# Nanobody mutations at the surface of an S24 family peptidase

The target is an S24 family peptidase from Fructilactobacillus sanfranciscensis, possibly a single domain of it.

Target sequence: MNKQKQLIDKLVVKNGNYFVLSCIDNSMEPTIANGSQVVVHEQPDAENGQIAVVLFEDENTATLKRIKKTKTGVILTSDNSEYEPIILNKDKRGHILGIVKMEMKRF

Starting nanobody, numbered sequentially along the chain: EVQLVESGGGVVQPGGSLRLSCVASRITLSNSVMAWYRQTPGNQRDWLATISSGGITHYADSVKGRFTVSRDNAKNTVYLQMNSLRPEDTALYYCRDVFQNYWGQGTLVTVSS

Structure prediction before any mutation:
Amino acid sequence: MNKQKQLIDKLVVKNGNYFVLSCIDNSMEPTIANGSQVVVHEQPDAENGQIAVVLFEDENTATLKRIKKTKTGVILTSDNSEYEPIILNKDKRGHILGIVKMEMKRF
Amino acid sequence: EVQLVESGGGVVQPGGSLRLSCVASRITLSNSVMAWYRQTPGNQRDWLATISSGGITHYADSVKGRFTVSRDNAKNTVYLQMNSLRPEDTALYYCRDVFQNYWGQGTLVTVSS
């Protein structure tokens, strides 16, 4: 892969407004383990503190981020402290595809 | 083996309309989040519209009100209805399965007088 690509990129199952994705990065560790499956509720918005599936419009990538709403905008954070926060604005655009409701770990 | 095939592109005058289709093989689009993109020479692909498996849609500001994304799950097809076309809409148009990261080959739309 020529660019660093971090995707939730495998639909496993869909039931109504829920679907299951495989997580293939470590950006939400320790909260969501690399290789885990997450159950996502399809919705266009997220509340402060929720983990959302975000499609970044300029990079054409989708990943998991924690939502922090501020008076000046939305900040996307990773629970893995090695990742920098991303500020959504007109120069860095993204939209929410859903919110994570559950993690299913494999043993 | 998985293919997304776009069609419906062509040459149209400004103010015209086209409907693009994206037909999938070997995957079921009813479970997919699908998106449309376009690309002009020398530029990166621009996101245009997203449609979720449940029909939730998102649009880029540049096309909102002119373009409509829809799906027909029985035909395993996603559409992009493009109205009020402008010369700046000239581009190669792609569909994408967002979570599986499959892309089509593109269909060319040319808007010129």
């Amino acid at each position: 892969m020529n660019k660093q690509k971090q995707l939730i990129d495998k639909l496993v199952v869909k039931n109504g407004n829920y679907f299951v994705l495989s997580c293939i990065d470590n950006s939400m560790e320790p909260t969501i383990a690399n290789g885990s499956q997450v159950v996502v509720h399809e919705q266009p918005d997220a509340e402060n503190g929720q983990i959302a599936v975000v499609l970044f419009e300029d990079e054409n990538t989708a990943t998991l981020k924690r939502i922090k709403k501020t008076k000046t905008g939305v900040i996307l954070t990773s629970d893995n402290s090695e990742y920098e926060p991303i500020i959504l604005n007109k120069d860095k655009r993204g939209h929410i595809l859903g919110i994570v409701k559950m993690e299913m770990k494999r043993f | 083996e998985v293919q997304l095939v776009e069609s419906g592109g062509g040459v149209v005058q400004p103010g015209g309309s086209l409907r693009l289709s994206c037909v999938a093989s070997r995957i079921t689009l009813s479970n997919s989040v699908m998106a449309w993109y376009r690309q002009t020479p020398g530029n990166q692909r621009d996101w245009l519209a997203t449609i979720s498996s449940g029909g939730i849609t998102h649009y880029a500001d540049s096309v909102k009100g002119r373009f409509t994304v829809s799906r027909d799950n029985a035909k395993n097809t996603v559409y992009l209805q493009m109205n009020s076309l402008r010369p700046e809409d000239t581009a190669l148009y792609y569909c994408r399965d967002v979570f599986q990261n499959y892309w089509g080959q593109g269909t060319l739309v040319t808007v010129s007088s």

All structures and binding outcomes here come from computation, and none has been measured.

Variant 1. H58Y replaces a CDR2 histidine that lies against the target's Pro44 and His95 and hydrogen-bonds to the Ile96 backbone. The mutation is predicted to strengthen binding and enters the running best. Tyr58 keeps these contacts and also reaches the target's Leu97, so the larger ring probably covers more nonpolar surface.

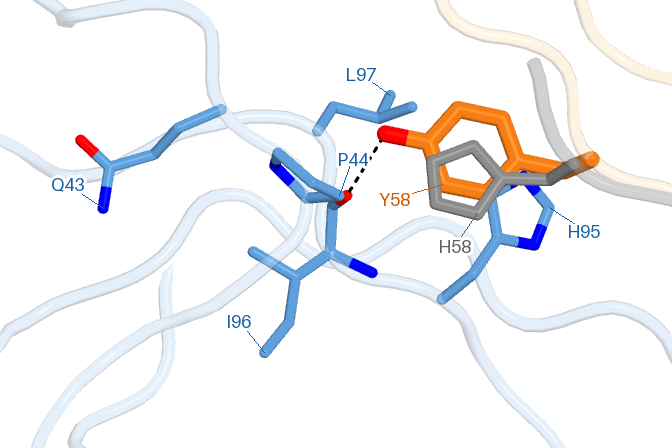
H58Y beside target Pro44, His95, Ile96 and Leu97, with the old side chain gray, the new one orange and target residues blue. The close-ups each come from a single predicted structure, whose polar contacts are dashed; the text follows the consensus of the predictions, so the two can differ.

Variant 2. S53W and G54L alter CDR2 residues that hydrogen-bond to the target's Glu42. In CDR3, R96K changes an arginine bonded to the target's Asn60 backbone, and F99D replaces a ring resting on its Phe19, Leu21, Val53 and Leu97. Predicted affinity decreases sharply, and no reliable pose emerges. A carboxylate in that hydrophobic patch is a plausible cause, although no mutation is isolated.

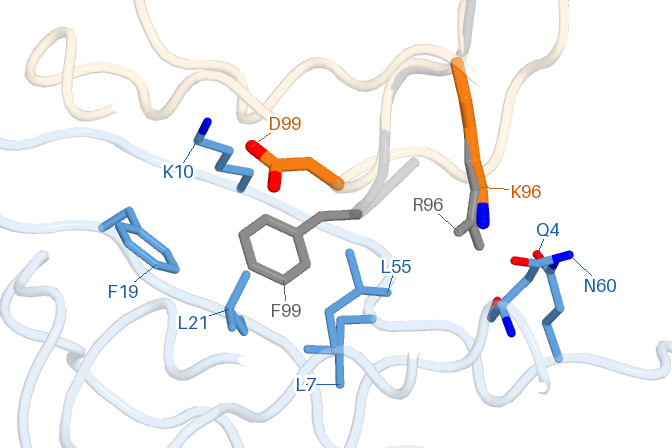
F99D and R96K laid onto the earlier pose, near target Phe19, Leu21, Leu55 and Asn60.

Variant 3. S52R lengthens a CDR2 serine that touches and hydrogen-bonds to the target's Glu42. The variant is far inferior by the score and has no dependable placement. Arginine could in principle pair with glutamate, but it may be too long for this position.

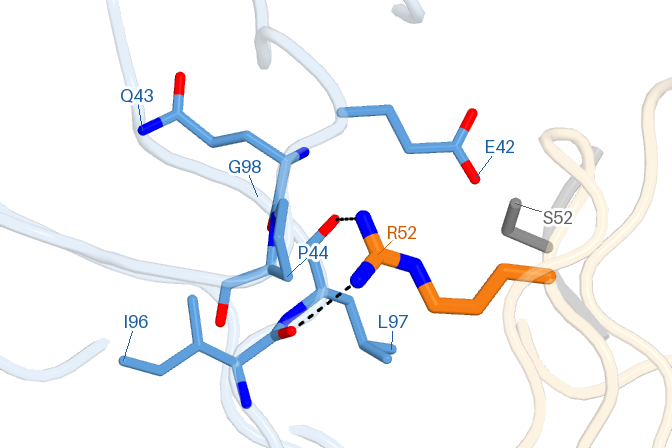
S52R near target Glu42, Gln43, Pro44 and Leu97.

Variant 4. I56R puts a charge where the binder's CDR2 isoleucine meets the target's Gln43 and Pro44. The modelled interface deteriorates severely, leaving the pose uncertain. A long, charged side chain is probably a poor substitute for compact nonpolar contact with the proline ring.

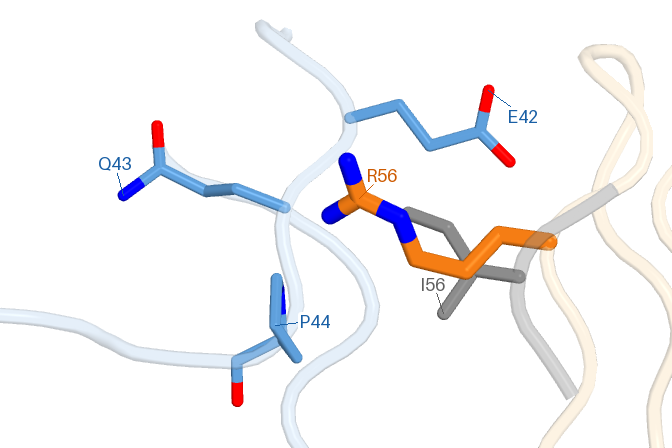
I56R with target Glu42, Gln43 and Pro44.

Variant 5. V33T changes a CDR1 valine lying on the target's Leu97, and S52P removes a hydroxyl bonded to its Glu42. F99I replaces the ring in the hydrophobic patch, while N101Y alters a CDR3 residue with no steady contact. Together they are predicted to weaken binding greatly, and the binder has no clear position. Poorer nonpolar packing or a proline-distorted CDR2 could be responsible.

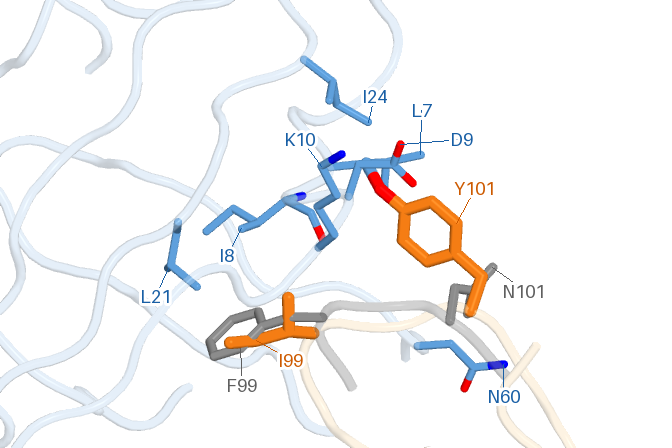
F99I and N101Y near target Leu7, Ile8, Lys10 and Leu21.

Variant 6. F99M alone exchanges the ring that contacts the target's Phe19, Leu21, Val53 and Leu97 for a flexible chain. Predicted affinity decreases steeply, with no trustworthy pose. Because methionine is also hydrophobic, the result suggests that the patch needs the flat, rigid shape of phenylalanine as well.

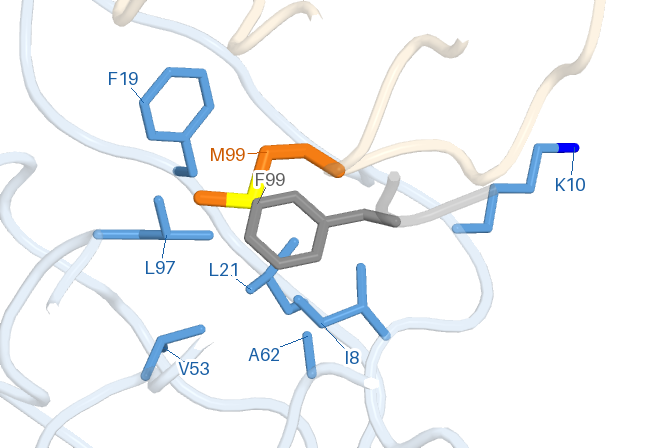
F99M among target Phe19, Leu21, Val53 and Leu97.

Variant 7. S53D replaces a binder serine that bonds to the target's Glu42 through both backbone and side chain. By the score this variant is much inferior, and its placement is unresolved. Repulsion between the new carboxylate and Glu42 is the likely reason.

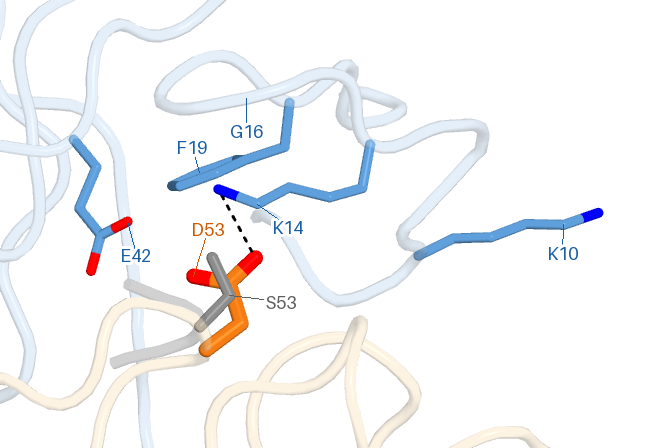
S53D near target Lys14, Phe19 and Glu42.

Variant 8. S32E changes a CDR1 residue without a stable contact, and T50Q a CDR2 threonine that touches and hydrogen-bonds to the target's His95. They come with S52R, beside the target's Glu42, and F99L, in its hydrophobic patch. The modelled interface deteriorates badly and no pose is convincing. S52R does comparable damage alone, so little can be inferred about the others.

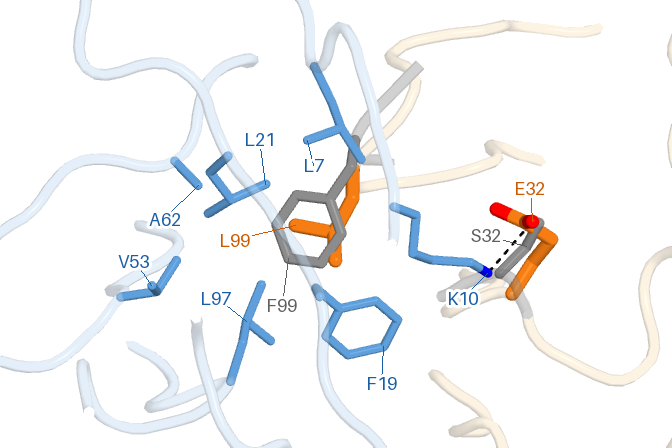
F99L and S32E, with target Lys10, Phe19, Leu21 and Leu97.

Variant 9. V33E and S53Y alter the binder's contacts with the target's Leu97 and Glu42, respectively. R96N shortens the side chain bonded to the target's Asn60, and Q100D changes a CDR3 residue that only grazes its Gln6. The set is predicted to weaken binding substantially and yields no reliable complex. Charge against Leu97 or loss of the arginine's reach may contribute.

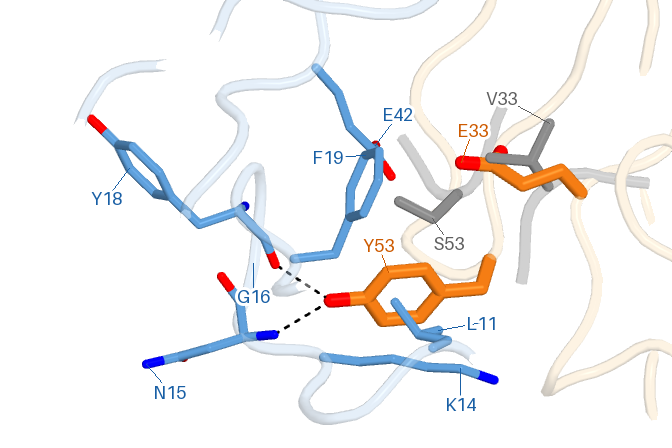
S53Y and V33E near target Lys14, Phe19 and Glu42.

Variant 10. S52G removes the binder side chain that hydrogen-bonds to the target's Glu42. Predicted affinity is essentially unchanged, and the running best keeps serine. Gly52 makes only marginal contact with Glu42. The serine's bond therefore appears dispensable, which suggests that arginine suffers from what it adds in bulk or charge.

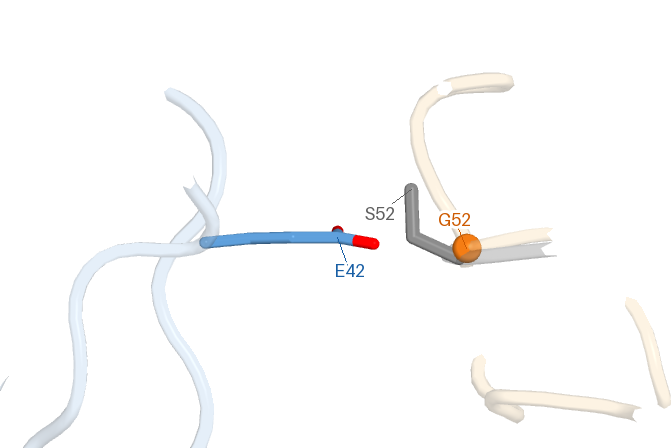
S52G beside target Glu42.

Variant 11. V33T and F99I recur at the binder's contacts with the target's Leu97 and the surrounding patch. G54N replaces a glycine whose backbone bonds to the target's Glu42, and I56V trims the side chain on its Gln43 and Pro44. Predicted affinity decreases heavily, and the pose is undetermined. Given the F99M result, loss of the ring may be sufficient, but it is not separated from the other changes.

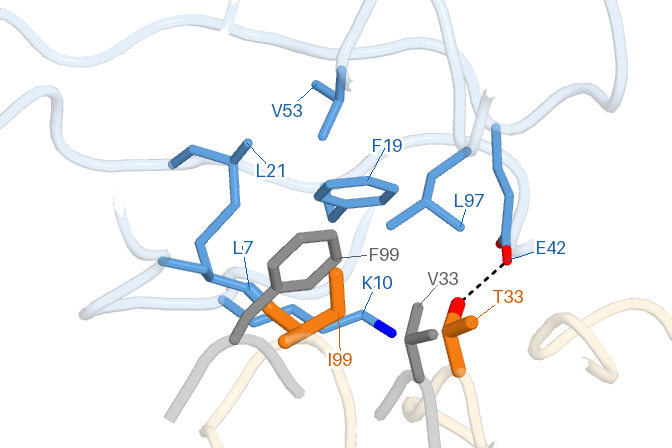
F99I and V33T with target Phe19, Leu21, Val53 and Leu97.

Variant 12. S52N and S53N replace both serines bonded to the target's Glu42. Y58W enlarges the ring that contacts its Pro44, His95, Ile96 and Leu97, and N101H changes a residue with no lasting contact. The modelled interface improves, and all four mutations pass into the running best. Asn52 rests against Glu42 and Asn53 keeps the backbone bond to it, while Trp58 retains only Pro44 and His95. His101 now hydrogen-bonds to the target's Gln6 backbone and lies against Leu7. This new foothold may outweigh the lost hydrogen bonds, although no single mutation can be credited.

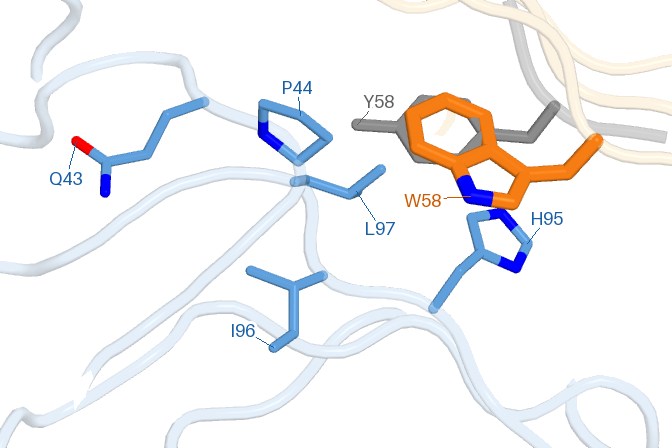
Y58W near target Pro44, His95, Ile96 and Leu97.

Variant 13. S32Y changes a binder residue that now brushes the target's Lys10. T50E, G54T and R96F replace residues hydrogen-bonded to the target's His95, Glu42 and Asn60, respectively. The variant is greatly inferior by the score, with no credible pose. Phenylalanine cannot supply the arginine's bond, and threonine may not suit the glycine's backbone shape, but the cause remains open.

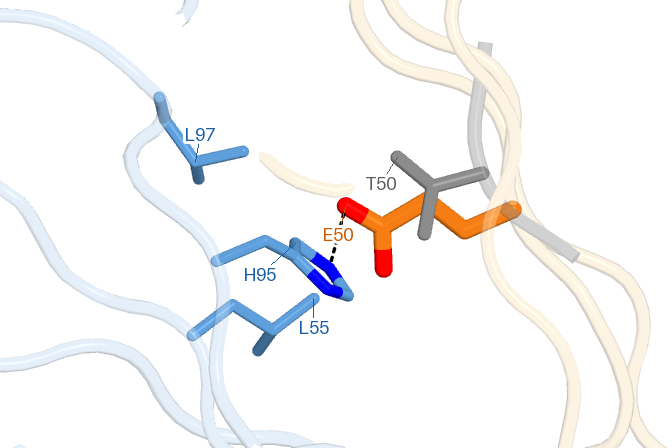
T50E with target Leu55, His95 and Leu97.

Variant 14. R96E reverses the charge of the binder residue bonded to the target's Asn60 backbone. It is predicted to weaken binding considerably. Glu96 hardly reaches Asn60, and the binder also loses the Asn31 backbone bond to the target's Lys10 and the Phe99 contact with its Ala62. Glutamate cannot donate the arginine's hydrogen bond and may be repelled by a target loop carrying Glu57 and Glu59.

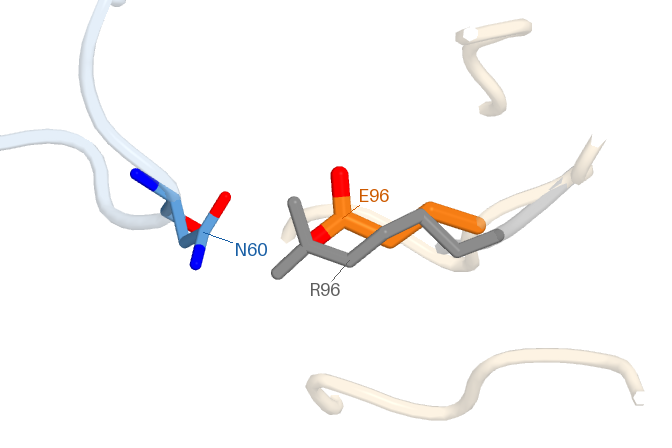
R96E beside target Asn60, with the old binder laid onto the new pose.

Variant 15. N52L and N53S change residues that contact the target's Glu42, and H101Y replaces the histidine at its Gln6 and Leu7. F99H makes the ring in the hydrophobic patch smaller and more polar; in the running best, Phe99 also reaches the target's Ile8, Lys10 and Ala62. The modelled interface deteriorates drastically, and no pose can be trusted. Histidine probably suits the patch poorly, though the other mutations may share the blame.

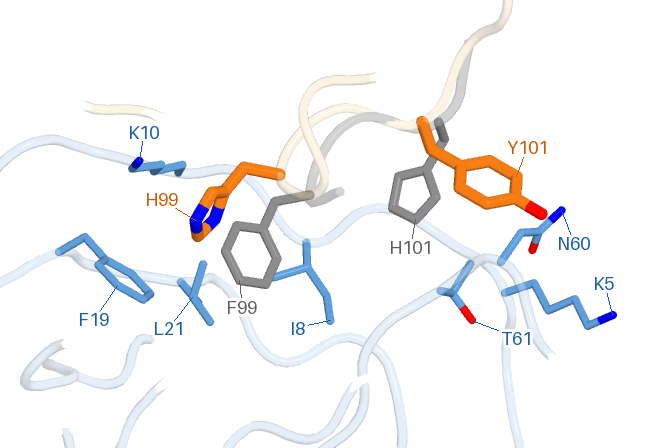
F99H and H101Y laid onto the earlier pose, near target Lys5, Ile8, Phe19 and Leu21.

Variant 16. V33A shortens the binder side chain on the target's Leu97, N53G changes a residue whose backbone bonds to its Glu42, and I56P alters the contact with its Pro44. F99Y adds a hydroxyl to the ring in the patch. Predicted affinity decreases, although a pose is retained. Gly53 and Pro56 preserve their contacts, but Ala33 scarcely meets Leu97, Tyr99 loses the target's Ile8 and Lys10, and the binder's Asn31 no longer bonds to Lys10. New hydrogen bonds form from binder Tyr37 to the target's Glu59 backbone and from binder Asn52 to its Glu42 and Leu97 backbone. They apparently fail to make up for the lost contacts.

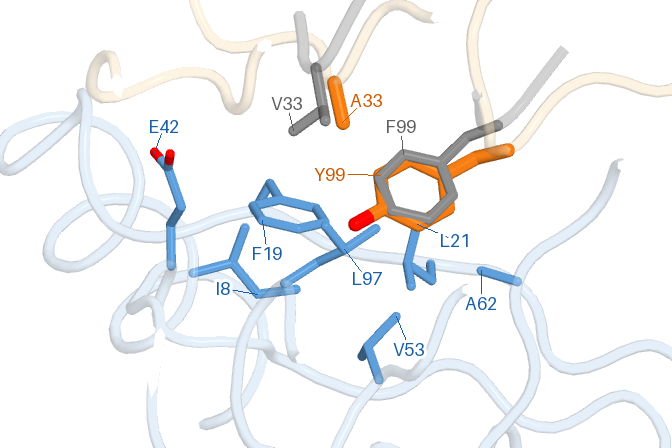
F99Y and V33A with target Ile8, Phe19, Leu21 and Leu97.

The best design overall is variant 12, which differs from the start by S52N, S53N, H58W and N101H. It is far superior to the starting nanobody by the score, and its predicted interface carries moderate confidence.

Final sequence: EVQLVESGGGVVQPGGSLRLSCVASRITLSNSVMAWYRQTPGNQRDWLATINNGGITWYADSVKGRFTVSRDNAKNTVYLQMNSLRPEDTALYYCRDVFQHYWGQGTLVTVSS

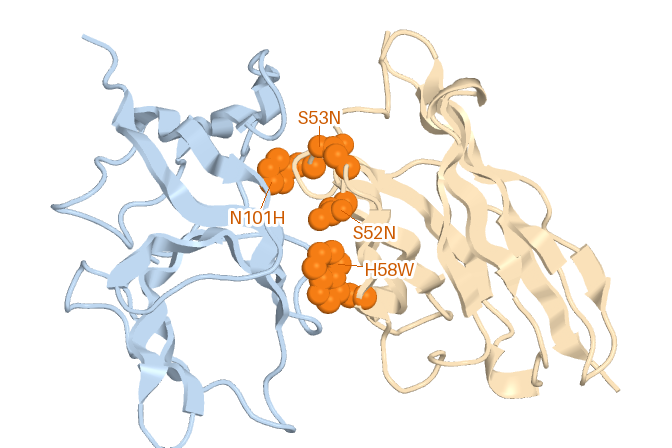
The final complex, with the target pale blue, the binder pale orange and side chains that differ from the start as orange spheres.

The predictions favor phenylalanine at binder position 99, set in the target's hydrophobic patch of Phe19, Leu21, Val53 and Leu97, with binder Val33 and Val98 covering the target's Leu97 and Leu55. They also favor Arg96 as a donor to the target's Asn60 backbone. In CDR2, the preferred arrangement has small or modest neutral residues at 52 to 54, with backbone bonds to the target's Glu42, together with Thr50 at His95, Ile56 on Pro44 and a large aromatic ring at 58 over both. Binder His101 extends the interface to the target's Gln6 and Leu7, though its individual value is untested.

The clearest changes to avoid, each predicted to be damaging alone, are methionine at binder position 99, arginine at 52 or 56, aspartate at 53 and glutamate at 96. More broadly, the predictions favor keeping the nonpolar packing intact over trading it for additional hydrogen bonds.